Sequence variants of a minibinder against 30S ribosomal protein S15

The target is 30S ribosomal protein S15 from the Bacillus cereus group.

Target sequence: MGFRNRILPHHEQEANQLLHLLNYSVKKQVLSLQVKNREEYMKWLAKGIVARKQLLDLFKSKKEYDSFIKIRKDMKTNSLFKTEE

Starting binder sequence: SLKEFIKETRDKLKELAKTKTDDELVKFLHDQFNELEEAIEEARKEGGSEEEVFNALSGLMGIVPLMFLIIEENERERKQ

Co-folded model of the target and the binder:
Amino acid sequence: MGFRNRILPHHEQEANQLLHLLNYSVKKQVLSLQVKNREEYMKWLAKGIVARKQLLDLFKSKKEYDSFIKIRKDMKTNSLFKTEE
Amino acid sequence: SLKEFIKETRDKLKELAKTKTDDELVKFLHDQFNELEEAIEEARKEGGSEEEVFNALSGLMGIVPLMFLIIEENERERKQ
């Protein structure tokens, strides 16, 4: 199971690619510290920040979708009660 | 859990920074990242949650800049 209901199904491949990129960026940052390469470190720090932000945007899309579905379900239930009255 | 691992790593880094050399701190961070990668692989094999992996990597993203700042401060002091 991918992100276990934190990601819309059609976003799962993108989310997995971003998770891999995030992991790789952390690895590159640590390696850059070992060789004391400030430029490479800052490059991969920026890439990691972007990858993390893009993943958070995918989480937000799932939350917005779930909220929409909950609202539609609540409206459908409310309509059923009005019909019975 | 991976969340507890990240918290312990950050706390230990701050404590070690008081007495350890830059090379020792970098080795500690490198060892912690390797342990995280191993934990991630084990979680995937057992059907673990990518959400937990994301949270762990996000936590480590906060630790790496702290290590960079510590190393720069130590380097500045050695040149003085």

All structures and binding effects described here are computational predictions, not laboratory measurements.

1. The first variant combines K27Q, L29I and M67L, and predicted binding is much stronger. In the binder's second helix, Gln27 grazes target Gln34, where lysine had no stable contact, while Ile29 sits more lightly on target Val30 than leucine did. In the third helix, Leu67 takes over methionine's packing against target Leu33. Binder His30 also gains a hydrogen bond to target Gln34. That bond and the less flexible leucine may help, but no single mutation can be credited. This variant becomes the parent sequence.

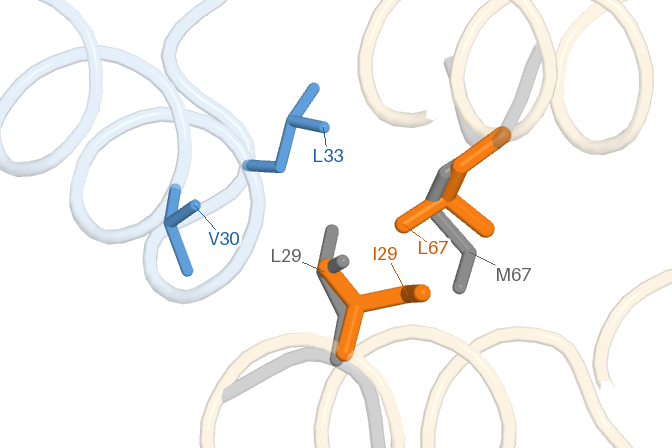
L29I and M67L beside target Val30 and Leu33, with old side chains in gray, new ones in orange and target residues in blue. These views use one predicted model apiece and draw its polar contacts as dashes; the discussion ignores those that don't recur across predictions.

2. With G48A, predicted affinity increases. This binder loop position trades a glancing contact with target Met1 for one with target Arg4. Binder Phe54 and Leu57 gain packing against target Leu19, while binder Ser58 loses its hydrogen bond to target Arg52. Alanine restricts the backbone more than glycine, so it may steady the loop leading into the third helix. G48A joins the parent sequence.

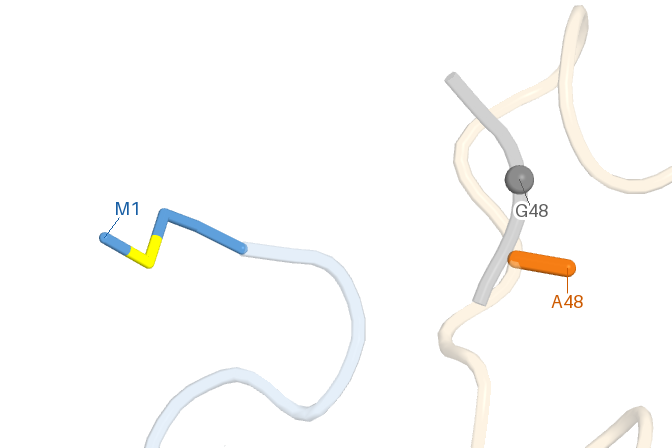
G48A with target Met1.

3. E51D is predicted to be strongly deleterious. In the binder's third helix, Glu51 lies against target Arg6 and Phe59 and forms a salt bridge with the arginine. Aspartate, one methylene shorter, keeps the bridge but no longer reaches Phe59, and the backbone hydrogen bond from binder Gly47 to target Arg4 disappears. Length seems to matter even with the charge preserved, and Glu51 stays.

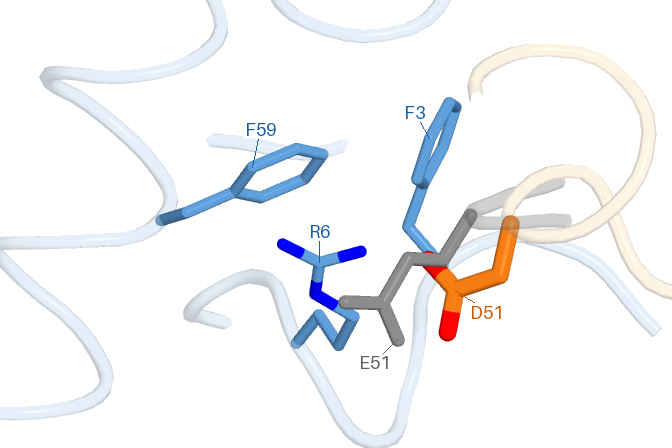
E51D with target Phe3, Arg6 and Phe59.

4. Combining V26T, R44K and L66Q makes the modelled interaction much weaker. Binder Thr26 still meets target Leu33 and Gln34, but brings a hydroxyl to a position that was nonpolar. Binder Lys44 rests on target Phe3, whereas arginine brushed target Leu19, and position 66 makes no lasting target contact either way. Binder Glu50 also loses its backbone hydrogen bond with target Gly2. Either that loss or the added polarity could contribute, and none of the mutations is kept.

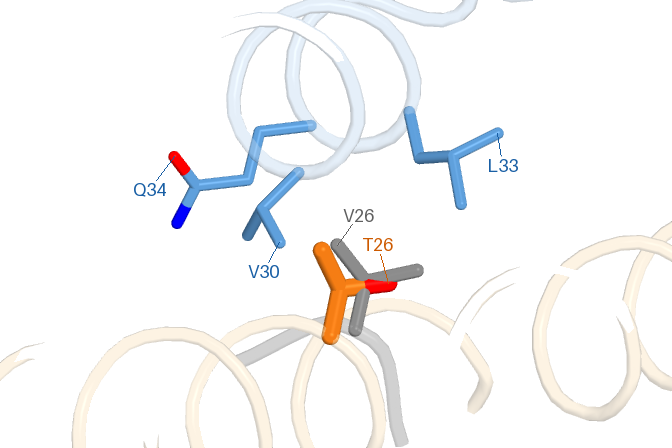
V26T with target Val30, Leu33 and Gln34.

5. The variant carrying E37H, F54W and E72N is expected to be a far weaker binder. It cannot be placed reliably on the target, so only the old contacts offer clues. Binder Glu37 hydrogen-bonds to target Asn23, binder Glu72 pairs with target Arg38, and binder Phe54 nestles among target Leu19, Leu22, Arg52, Leu55, Leu56 and Phe59. Tryptophan might crowd that pocket, but both polar contacts are also at risk. The parent sequence stands.

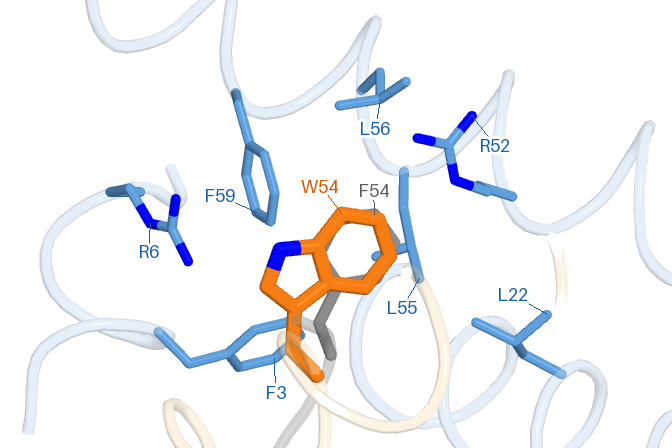
F54W among target Phe3, Arg6, Leu22, Arg52, Leu55, Leu56 and Phe59.

6. With I29Y, E37H and L57S, predicted affinity decreases sharply, again without a trustworthy binding geometry. In the parent sequence, Ile29 contacts target Val30, and Leu57 covers target Leu19, Leu22 and Asn23. Serine would remove much of that nonpolar cover, and tyrosine needs more room than isoleucine. E37H, shared with variant 5, is another possible cause. All three are dropped.

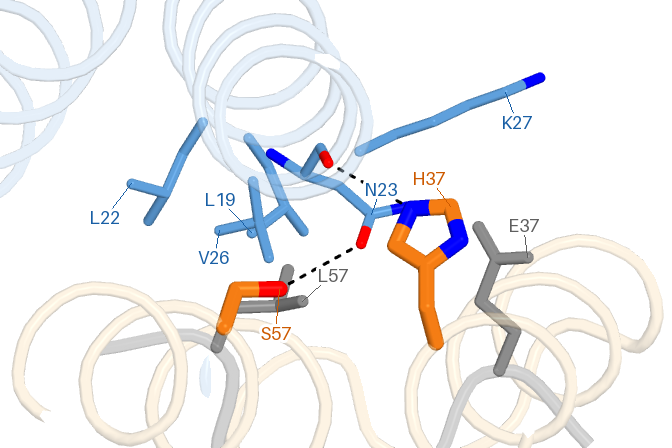
L57S and E37H with target Leu19, Leu22, Asn23, Val26 and Lys27.

7. E37Y alone makes predicted binding much weaker. This one change in the binder's second helix is enough to leave the complex's arrangement uncertain. A bulky ring may be unable to reproduce glutamate's hydrogen bond to target Asn23, which would also fit both E37H variants. Glu37 is retained.

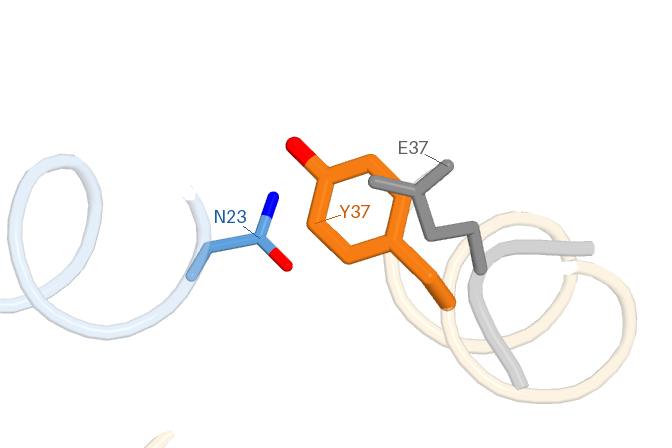
E37Y near target Asn23, with the variant overlaid on the parent's pose.

8. L60M is predicted to be beneficial. In the binder's third helix, methionine touches target Val26 more lightly than leucine did, so the direct contact does not explain the gain. Elsewhere, binder Ser58 recovers its hydrogen bond to target Arg52, and binder Val64 settles against target Val30. The unbranched side chain may let the helix seat better. The parent sequence now includes L60M.

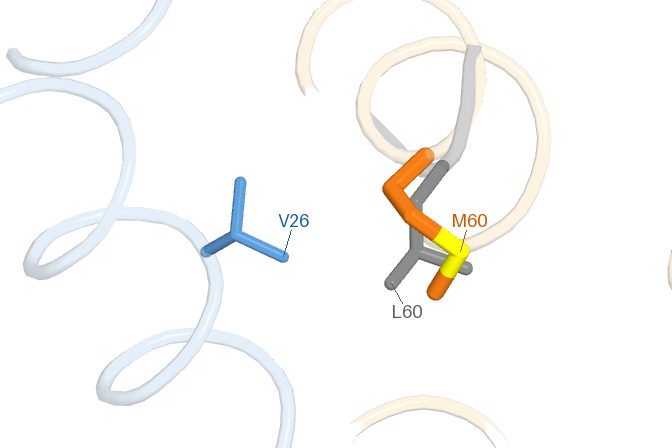
L60M beside target Val26.

9. The modelled interaction gets weaker with H30K, E50I and L69Q. Binder Lys30 preserves histidine's contacts with target Val30 and Gln34, and position 69 stays out of steady contact. At the start of the binder's third helix, Ile50 meets target Ile7, Ala15, Leu19 and Phe59, but gives up glutamate's packing against target Gly2 and Phe3 and the backbone bond to Gly2. The new hydrophobic contacts may not repay that lost hold on the target's N-terminus, though L69Q could also contribute. The variant is set aside.

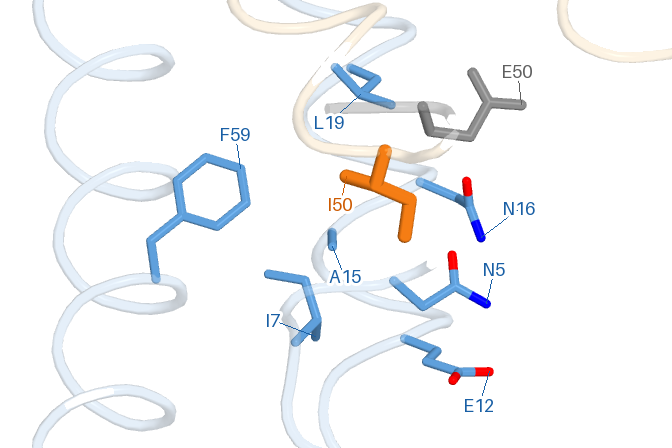
E50I with target Asn5, Ile7, Glu12, Ala15, Asn16, Leu19 and Phe59.

10. S58Q causes a large decrease in predicted affinity. Serine in the binder's third helix hydrogen-bonds to target Arg52, whereas glutamine only leans against it. Variant 2 improved despite losing this bond, so the extra bulk is a plausible part of the penalty. Ser58 remains.

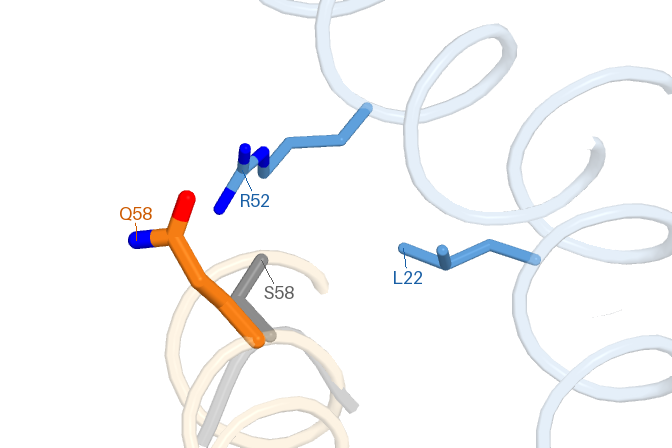
S58Q with target Leu22 and Arg52.

11. For M61R, predicted binding is far weaker. Met61, midway along the binder's third helix, fills a nonpolar patch formed by target Leu22, Val26, Gly48 and Ile49. Arginine retains only Val26 from that set and brings its positive charge near target Arg52. Lost packing and charge repulsion probably act together, and the parent sequence keeps methionine.

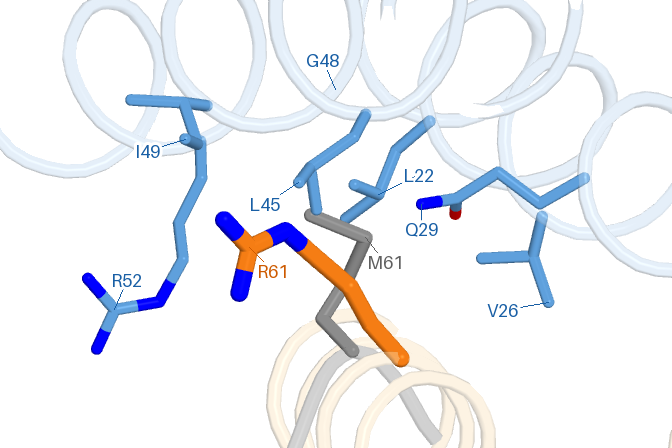
M61R among target Leu22, Val26, Gln29, Leu45, Gly48, Ile49 and Arg52.

12. The D23A variant is expected to be a much weaker binder. Asp23, in the binder's second helix, forms a salt bridge with target Lys36, while alanine makes no stable contact. The distant backbone bond between binder Glu50 and target Gly2 also goes. The charge pair may help position the whole binder, and Asp23 stays in place.

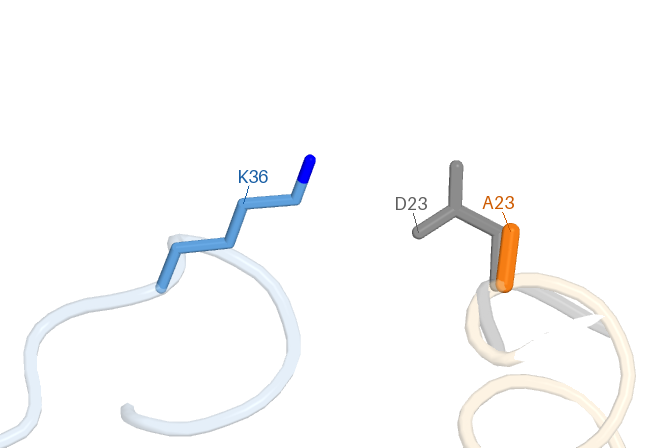
D23A beside target Lys36.

13. Together, E37D, R44I and E50W are predicted to be highly deleterious. Binder Asp37 still hydrogen-bonds to target Asn23, while Ile44 loses arginine's faint contact with target Leu19. Binder Trp50 lies against target Gly2, Phe3, Arg6 and Phe59 without the backbone bond to Gly2, and binder Glu51 loses contact with Phe59. Tryptophan may be displacing its neighbor, although its effect is not isolated. The parent sequence is unchanged.

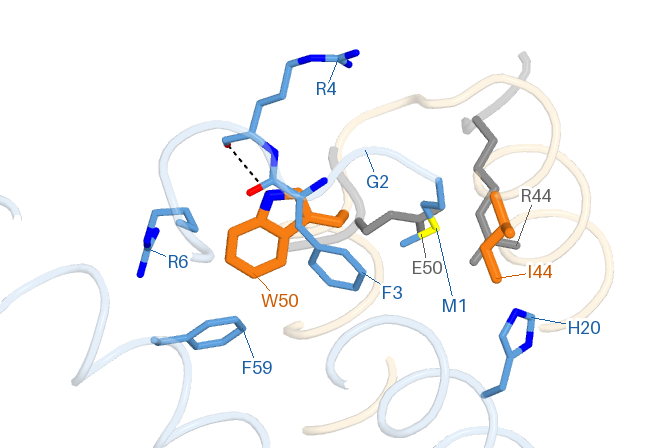
E50W and R44I with target Met1, Gly2, Phe3, Arg4, Arg6, His20 and Phe59.

14. When V26S, H30K and S58A are combined, the modelled interaction gets much weaker. Binder Ser26 only skims target Leu33, where valine packed against both Leu33 and Gln34. Binder Lys30 keeps its packing but lacks the hydrogen bond to target Gln34, and binder Ala58 has no hydroxyl to offer target Arg52. These losses may add up, and none of the mutations is carried forward.

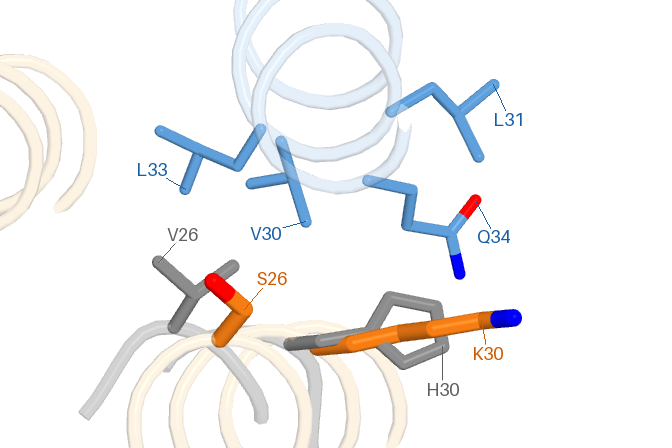
H30K and V26S with target Val30, Leu31, Leu33 and Gln34.

15. H30K by itself is predicted to be roughly neutral. Like histidine, lysine at this second-helix position packs against target Val30 and Gln34 and hydrogen-bonds to the latter. Binder Ser58 loses its bond to target Arg52 at little apparent cost. This suggests that the penalties in variants 9 and 14 depend on their other mutations. The parent sequence retains His30.

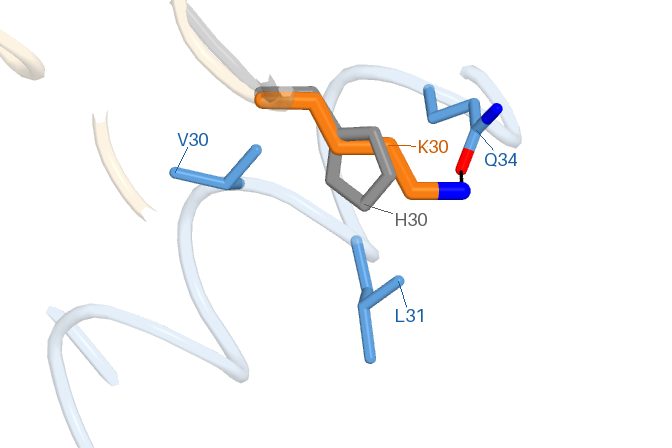
H30K with target Val30, Leu31 and Gln34.

16. With F54I, predicted affinity decreases greatly. Isoleucine in the binder's third helix still reaches target Leu55 and Phe59, but loses the ring's contacts with target Leu19, Leu22, Arg52 and Leu56. Hydrophobicity alone appears insufficient, probably because the smaller, branched side chain underfills the pocket. Phe54 is kept.

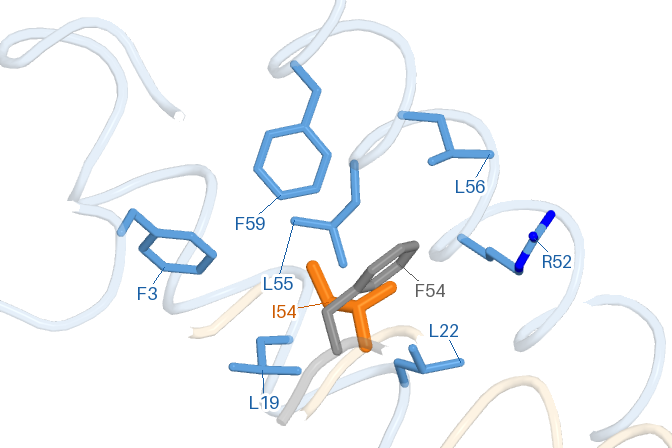
F54I among target Phe3, Leu19, Leu22, Arg52, Leu55, Leu56 and Phe59.

The best design overall is variant 8, which carries K27Q, L29I, G48A, L60M and M67L and is predicted to bind much more strongly than the starting binder.

Final binder sequence: SLKEFIKETRDKLKELAKTKTDDELVQFIHDQFNELEEAIEEARKEGASEEEVFNALSGMMGIVPLLFLIIEENERERKQ

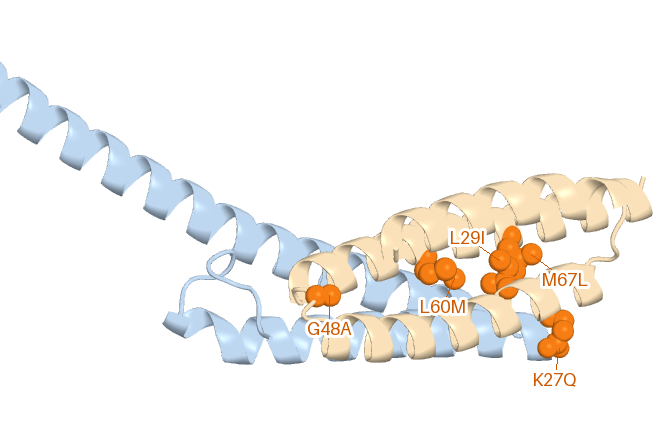
The final complex, with the target in pale blue, the binder in pale orange and side chains that differ from the start as orange spheres.

For this target, the predictions favor a closely fitted hydrophobic face on the binder. Its center is phenylalanine at 54, in the leucine-rich pocket, and methionine at 61, against target Leu22, Val26, Gly48 and Ile49. Binder Val26, Phe33, Leu57, Val64, Leu67 and Phe68 extend that face. Alanine at 48 and methionine at 60 each help, probably indirectly, while Gln27, Ile29 and Leu67 are supported only as a group.

Around that face, the predictions favor acidic binder residues with the reach to meet their partners: Asp23 for target Lys36, Glu51 for target Arg6 and Phe59, and Glu37 for target Asn23. Binder Glu72 pairs with target Arg38 and binder Glu50 holds the target's N-terminus, though neither is tested alone. Position 58 suits a small serine, and position 30 accepts histidine or lysine. The changes to avoid in the binder are removing the charge at 23, placing a ring at 37, shortening 51, shrinking 54, enlarging 58, and putting a positive charge at 61 beside target Arg52.